The target is YjhB, an ADP-ribose pyrophosphatase of the NUDIX family from Paenibacillaceae. The site is a stretch of strands with aromatic and basic side chains, bordered by loops and a helix that carry several acidic ones. A 75-residue minibinder meets it with its first two helices and the long loop between them.

Target sequence: MRIACSAGGFIVNDNKVLLVQITYGANKGYWMLPGGFVEEGESFEEAAIREVKEETGLYAIPTRLIGVRTGFKERPDELEHGIYFIFEMEVLSGELVADGSEISEVKYVPIPDVLAHPQVVGLTKEIVRSYQHASQSSGLSRTASEIQTNNKYAKYKVYSLME

Starting binder sequence: NRRARRMRLLQRLRREVRRRNANGASDSDDDADGIGSDEGRNFHIRRLLKRMLKEEPDLTPEERAIIIEILQMLA

The predicted pose of the binder on its target:
């Protein structure tokens, strides 16, 4: 069994969502949240930070966990389980610059336009719709305190109910 | 150690790309959220390896040869 971990960023500014336009696959020309695969030795948070920076030019940090997508593909010689964490993120610096290879364009898109657009991927629409109806205290927040464990973990992170 | 871990990663990535190439390009696994596709995985691997070439000053000749082989398979 293979496990594929991914992380993405949800950034809202002035009722607009940051989206990227992809250049590959059956979804070529479609818009989605910035994100990608978690690398060896990388936390999900670090992957989200890196992918947002690489794809959009922005340095942003996670504020809460607002979505998890899971699923698997049954292939002739393997099962592949996908796990995708979607973080709301706060922009700290940078200017919009698409990476020019995987991503052809990056822009803020008004929420109504995201929901109406035929070339925004379905998962992105669902996350935007969920955000639109959620309270500001919804989602999971990272604990601020160090949690004691009997086993040593690298990059140990806990997301739990807000408030 | 870090170097041993890096070599194992490179060998794993090479096996992954060889397997995908042997299975052909007829796989229609592009999904609706764009995050799980084989083409997206290939772009990720290419980006990772190019970054290693640029930013890892202590790559051995063996590691460099494996990286170049993978990049050629993905070209």
């Amino acid at each position: 069994m293979r496990i594929a971990c991914s992380a993405g960023g949800f950034i809202v500014n002035d009722n607009k969502v940051l989206l990227v336009q992809i250049t590959y696959g059956a979804n070529k020309g479609y818009w989605m949240l910035p994100g990608g695969f978690v690398e060896e030795g990388e936390s999900f948070e670090e992957a989200a930070i890196r992918e947002v920076k690489e794809e959009t030019g922005l340095y942003a940090i996670p504020t809460r966990l607002i979505g998890v997508r899971t699923g698997f593909k049954e292939r002739p010689d393997e099962l592949e389980h996908g796990i995708y964490f979607i973080f709301e993120m706060e922009v700290l610096s940078g200017e919009l610059v698409a990476d020019g290879s995987e991503i052809s364009e990056v822009k803020y898109v008004p929420i109504p336009d995201v929901l109406a657009h035929p070339q925004v991927v379905g998962l992105t629409k669902e996350i935007v719709r969920s955000y639109q109806h959620a309270s500001q205290s919804s989602g999971l927040s990272r604990t601020a305190s160090e949690i004691q464990t009997n086993n040593k973990y690298a990059k140990y992170k806990v997301y739990s109910l807000m408030e | 150690n870090r170097r041993a871990r890096r070599m194992r990663l490179l060998q794993r990535l090479r096996r992954e790309v060889r397997r995908r190439n042997a299975n052909g390009a007829s796989d229609s696994d592009d999904d609706a959220d764009g995050i799980g596709s084989d083409e997206g995985r290939n772009f990720h691997i290419r980006r990772l390896l190019k970054r290693m070439l640029k930013e890892e000053p202590d790559l051995t000749p063996e590691e460099r040869a494996i990286i170049i082989e993978i990049l050629q398979m993905l070209a």

Every structure and every effect on binding described here is computed rather than measured. Each trial makes changes to the working design, the best binder up to that point.

The first trial is A25Y, at a loop alanine with no steady hold on the target. Against the starting design, the change raises predicted affinity. The tyrosine lies against target Arg75, Pro76 and Asp77 and hydrogen-bonds to Asp77, which binder Asn23 now touches too. The ring probably spans a gap that a methyl group cannot. A25Y is carried forward.

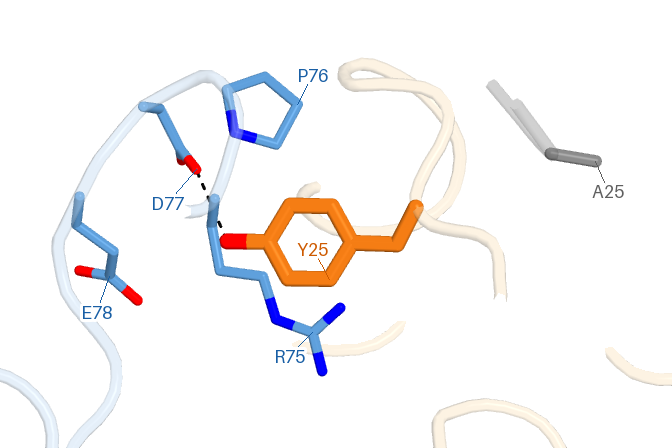
A25Y beside target Arg75, Pro76 and Asp77, with the old side chain gray, the new one orange and target residues blue. Only one of the repeated predictions is pictured each time, with dashes for its possible hydrogen bonds; the discussion ignores those that don't recur across predictions.

Next come N23R and F43R. Binder Asn23, in helix 1, touches target Pro76 and hydrogen-bonds to Asp77; binder Phe43, in helix 2, rests on target Tyr24 and Glu102. Predicted affinity for this variant goes down. The new Arg43 pairs with target Glu55, Asp99 and Glu102, and Arg23 with target Asp77. But Arg23 also approaches the target's positive Arg75, and binder Tyr25 loses much of its grip, which may outweigh the added salt bridges.

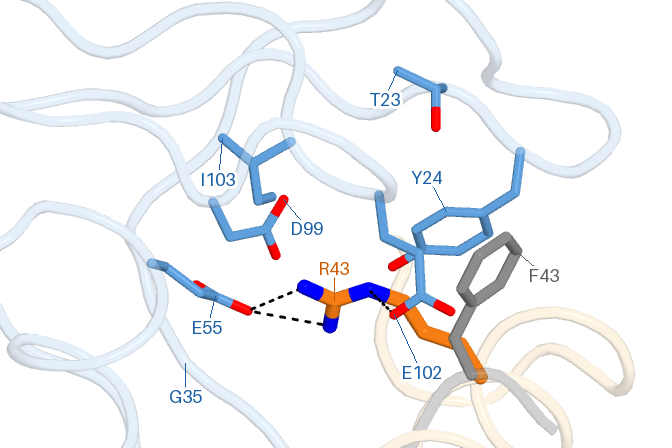
F43R among target Tyr24, Glu55, Asp99 and Glu102.

E16K and R19K alter helix 1, where Glu16 pairs with target Arg2, and Arg19 with target Asp77 and Glu78. With both in place, predicted binding is far weaker than for the working design. Lys16 puts positive charge beside target Arg2, and Lys19 keeps only the bridge to target Asp77. Repulsion and lost pairing could both contribute.

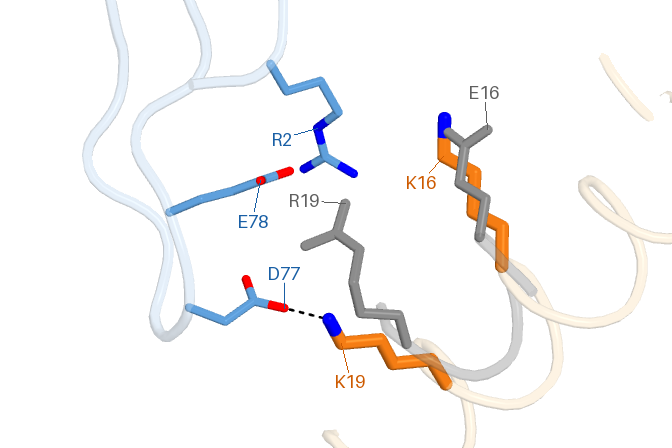
E16K and R19K near target Arg2, Asp77 and Glu78.

E16R changes that same partner of target Arg2 on its own. Relative to the working design, it lowers predicted affinity. The arginine reaches target Glu80 but faces a like charge in Arg2, and binder Arg19, Asn23 and Tyr25 lose contacts. An acid seems the better match here.

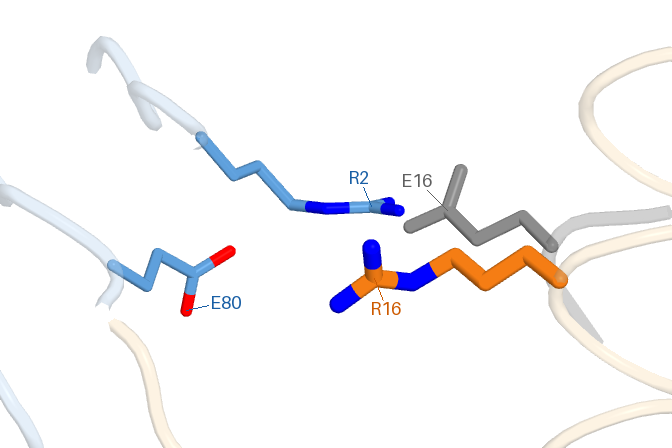
E16R with target Arg2 and Glu80.

A32L and G36W sit in the loop, where Ala32 makes backbone hydrogen bonds to target Gly122 and Leu123, and Gly36 to target Lys73. Predicted affinity goes up. Leu32 only grazes the target. Trp36 keeps the backbone bond, hydrogen-bonds to target Glu80 and settles against the strands at target Ala4, Arg69, Gly71 to Lys73, His81 and Gly82. The small residues there plausibly leave room for an indole, though this trial does not separate the changes. Both are kept.

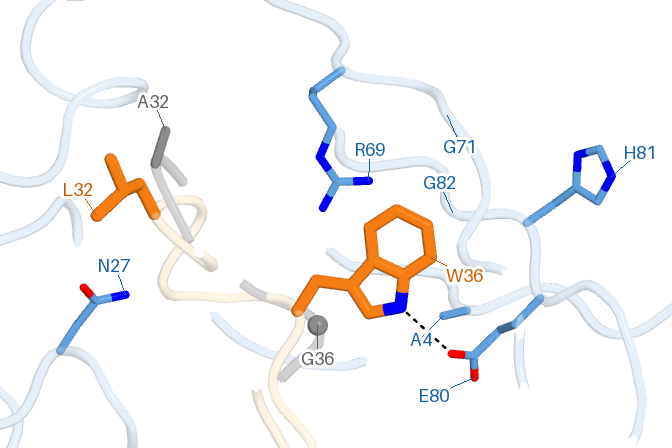
G36W and A32L with target Ala4, Asn27, Arg69, Gly71, Glu80 and Gly82.

D33E lengthens the loop acid paired with target Arg69, while E39I replaces a helix 2 glutamate that touches target Tyr24 and hydrogen-bonds to the Gly25 backbone. With these in place, binding is predicted to be far weaker. The variant cannot be placed reliably on the target, so there are no new contacts to explain the loss.

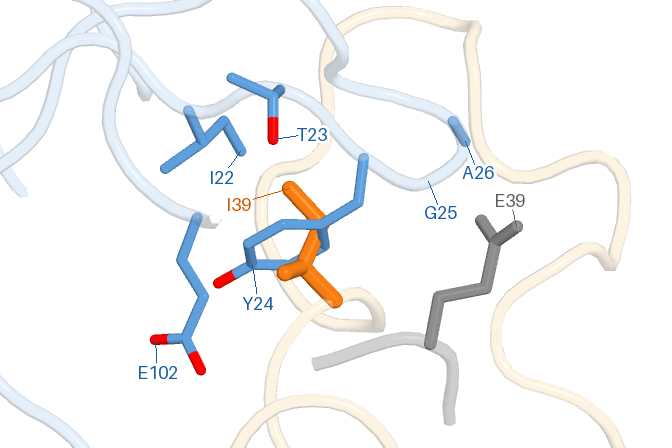
E39I, laid onto the earlier design's pose, near target Tyr24, Gly25 and Ala26.

R47K changes a helix 2 arginine that bridges to target Glu51, Glu54 and Glu102. It leaves predicted affinity about level with the working design. Lysine makes the same salt bridges, suggesting that charge matters more here than the guanidinium's shape. The working design retains Arg47.

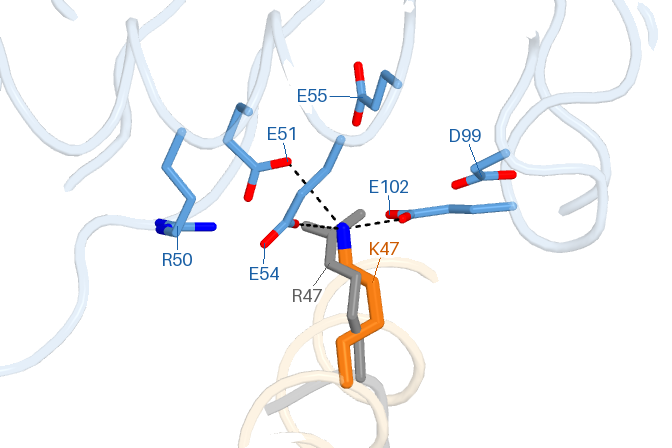
R47K among target Arg50, Glu51, Glu54 and Glu102.

R12S replaces the helix 1 partner of target Glu40, and F43Y adds a hydroxyl to the ring lying on target Tyr24 and Glu102. Predicted affinity stays about the same. Ser12 makes no lasting contact, and Tyr43 packs as phenylalanine does, so the bridge looks dispensable and the hydroxyl tolerated. Neither change is kept.

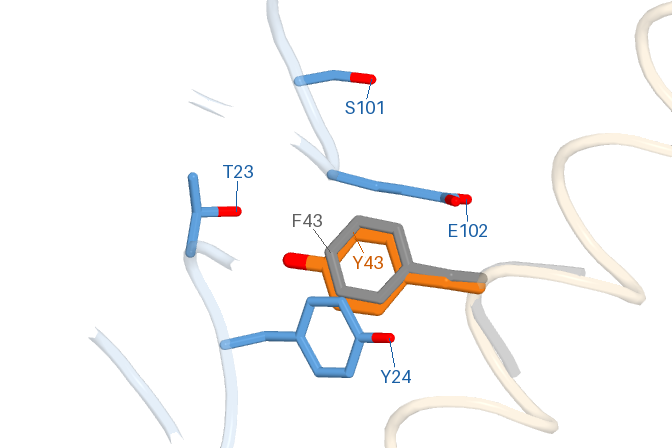
F43Y beside target Tyr24 and Glu102.

R12F revisits the partner of target Glu40, together with D29E at a loop residue that now only brushes target Ala26. Modelled binding is about as strong as for the working design, which stands. Phe12 finds no steady partner and Glu29 stays peripheral, so neither position appears to bear much load.

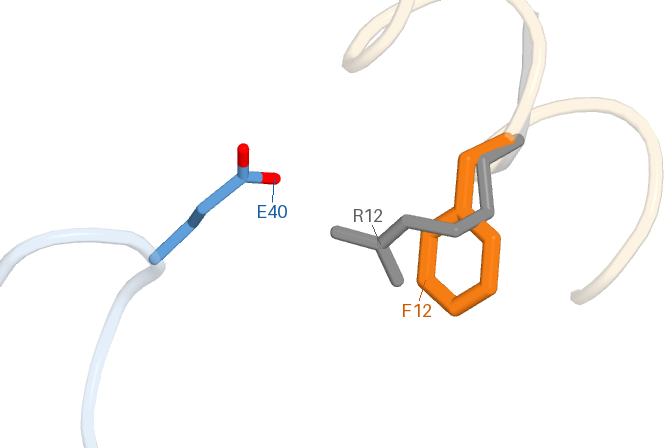
R12F near target Glu40.

W36G removes the indole from the target's strands, and I66L changes a helix 3 residue outside the interface. The pair lowers predicted affinity. Gly36 retains only its backbone bond to target Lys73. Lost packing is the natural reading, although I66L is not tested alone.

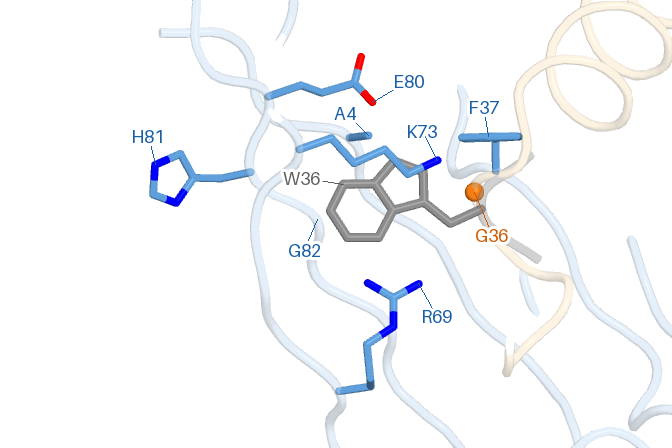
W36G with target Ala4, Arg69, Lys73, Glu80 and Gly82.

D33F and F43R replace the acid paired with target Arg69 and the ring on target Tyr24 and Glu102. Predicted affinity falls steeply. Phe33 touches target Arg69 but cannot balance its charge, while Arg43 again bridges to target Glu55, Asp99 and Glu102. Both variants lacking binder Asp33 fare very poorly, which suggests that the short acid matters, but each carries another change.

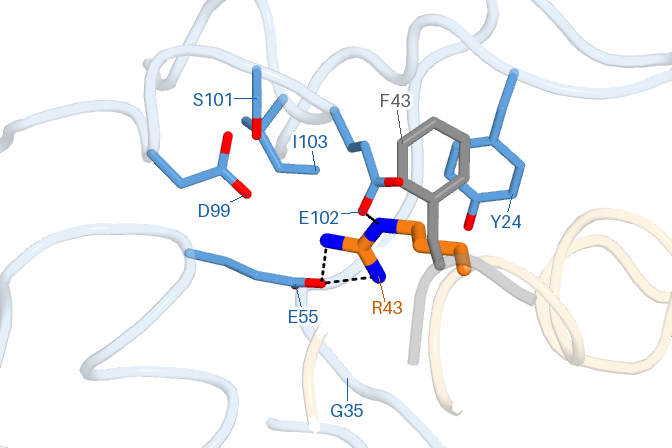
F43R with target Tyr24, Glu55, Asp99, Ser101 and Glu102.

R19K and R20K exchange helix 1 arginines, the first paired with target Asp77 and Glu78, the second with target Glu80. With the lysines in place, predicted binding is weaker. Lys19 keeps its bridges, but Lys20 loses touch with the target, and binder Asn23 and Tyr25 no longer pack against target Asp77. Arginine's longer reach may help seat this end of the helix.

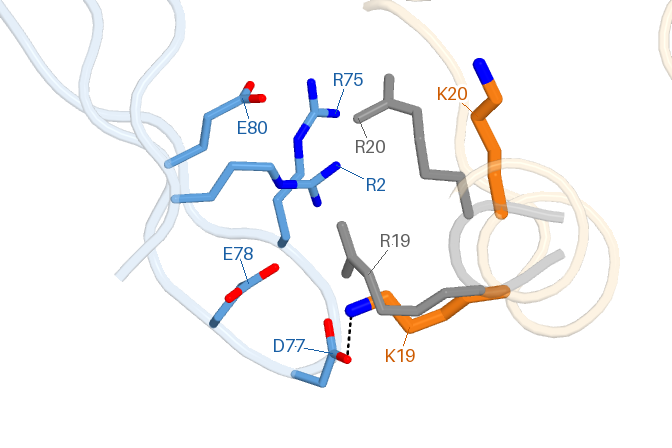
R19K and R20K near target Arg75, Asp77, Glu78 and Glu80.

Y25E replaces the tyrosine lying along target Arg75 to Asp77, and S37F a loop serine that skims target Tyr24, Phe37 and Lys73. Together they sharply lower predicted affinity. No dependable pose emerges, so the cause is uncertain. An acid near target Asp77 and a bulky ring beside binder Trp36 are both plausible problems.

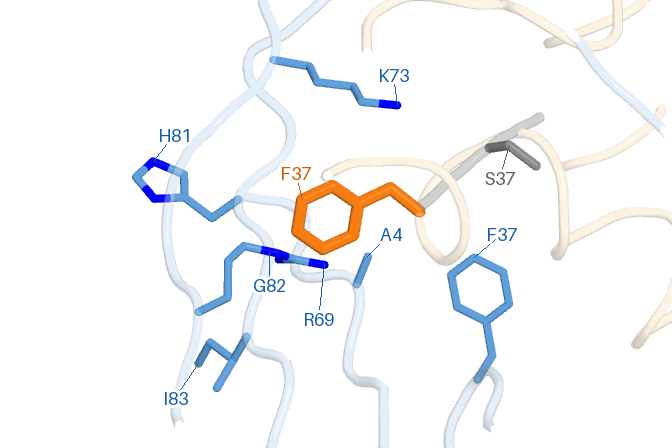
S37F, laid onto the earlier design's pose, near target Phe37, Arg69 and Lys73.

S37D changes the same lightly engaged serine, alongside I66L away from the interface. Predicted affinity goes down. Asp37 rests against target Tyr24, while binder Asn23 loses its hold on target Asp77 and binder Tyr25 on target Arg75. The contacts do not show why that edge loosens.

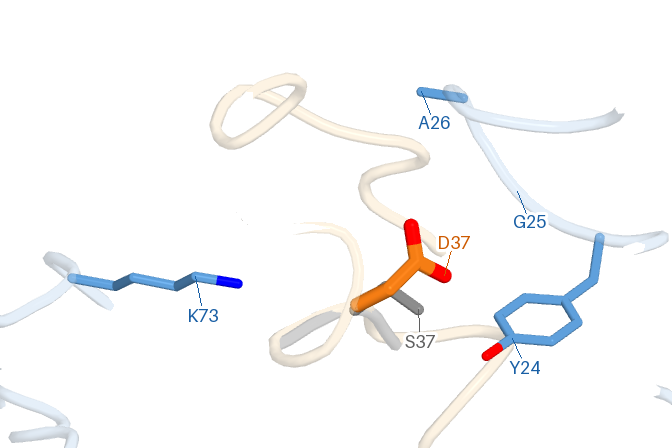
S37D beside target Tyr24, Gly25 and Lys73.

R12A removes the partner of target Glu40, and D31H replaces a loop aspartate whose backbone hydrogen-bonds to target Asn27. With both in place, predicted binding is stronger. His31 lies against target Tyr30 and hydrogen-bonds to Asn27 and the backbones of Ala26 and Gly122, while binder Leu32 now packs against target Gly122. Since other variants at position 12 make little difference, the histidine is the likelier source, though it is not isolated. Both changes join the working design.

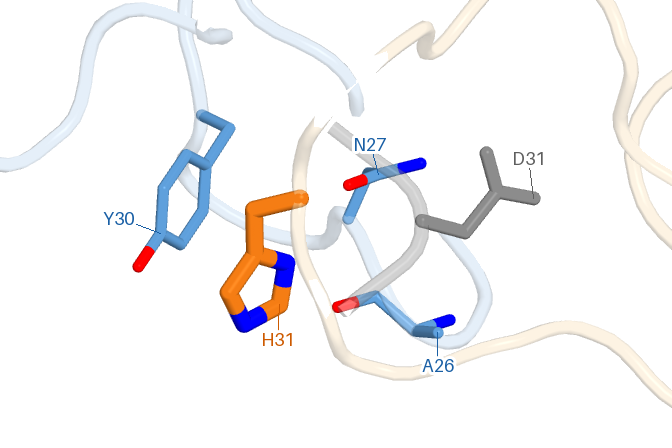
D31H with target Ala26, Asn27 and Tyr30.

I35W enlarges a loop residue seated on target Met32, Gly35 and Tyr84, while R47N neutralizes the partner of target Glu51, Glu54 and Glu102. Against the working design, the pair greatly lowers predicted affinity. Trp35 touches more of the target, adding Ser6, Gly36 and Phe37, but Asn47 manages only a hydrogen bond to target Glu102. Lost charge is a likely cause, given that lysine is tolerated there, though crowding by the tryptophan cannot be excluded.

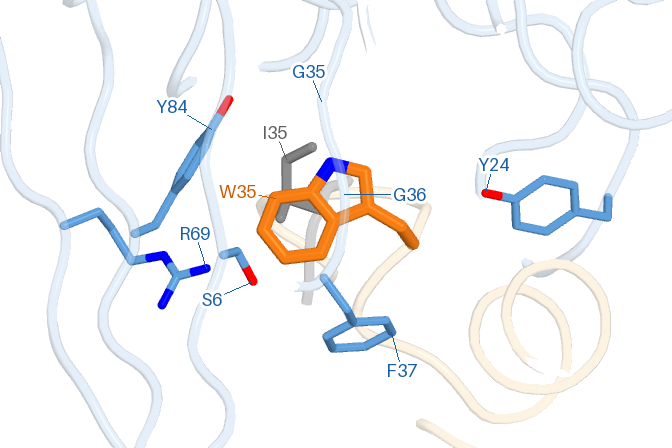
I35W among target Ser6, Gly35, Gly36, Phe37 and Tyr84.

H31D and L32D replace the histidine on target Ala26, Asn27, Tyr30 and Gly122, and the leucine whose backbone bonds to target Gly122 and Leu123. Predicted affinity drops. Asp31 has only a backbone bond to target Asn27, and Asp32 hardly reaches the surface, so this stretch of loop appears to lose its anchorage.

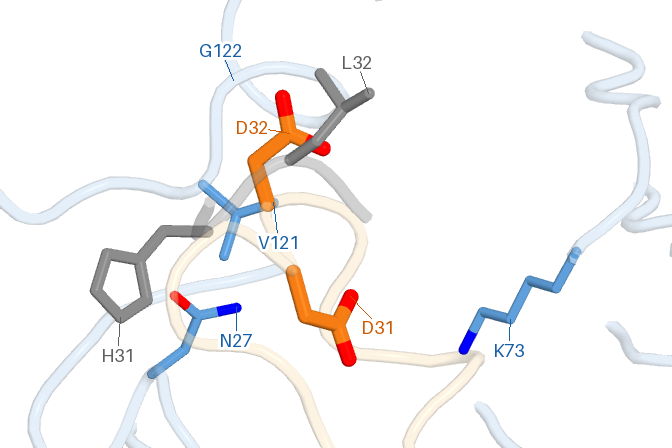
H31D and L32D near target Asn27, Val121 and Gly122.

The best design overall carries R12A, A25Y, D31H, A32L and G36W. It is predicted to bind far better than the start, and its interface is modelled with confidence.

Final binder sequence: NRRARRMRLLQALRREVRRRNANGYSDSDDHLDGIWSDEGRNFHIRRLLKRMLKEEPDLTPEERAIIIEILQMLA

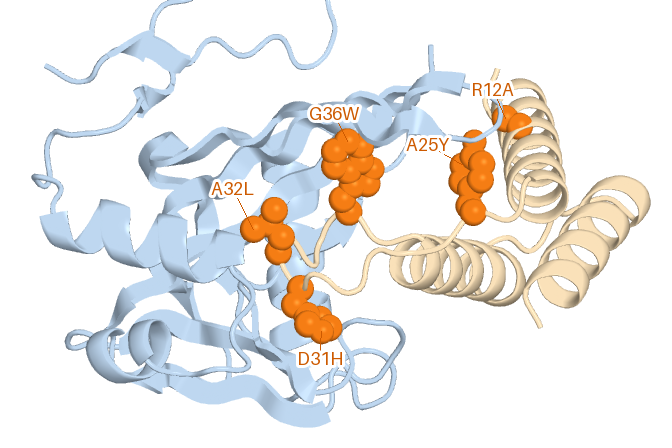
The final complex, with the target pale blue, the binder pale orange and side chains that differ from the start as orange spheres.

The predictions favor a binder loop that lays rings against this target: Tyr25 on target Arg75 to Asp77, His31 by target Asn27 and Tyr30, and Trp36 over the small residues of the strands. Only the tyrosine's gain is shown in isolation. Between them, they favor keeping a short acid at 33 for target Arg69, isoleucine at 35 for target Met32 and Tyr84, and a small serine at 37.

On the helices, they favor complementary charge: an acid at 16 facing target Arg2, arginines at 19 and 20 near target Asp77, Glu78 and Glu80, and arginine or lysine at 47 for target Glu51, Glu54 and Glu102. An aromatic ring at 43 suits target Tyr24, while binder positions 12 and 29 seem permissive. The predictions argue against positive charge at 16 and, on the evidence of paired changes, against arginine at 23 or 43, a neutral residue at 47, acids at 31 and 32 together, and disturbing binder Asp33 or Glu39. New contacts are no assurance of better predicted binding when established ones are lost along the way.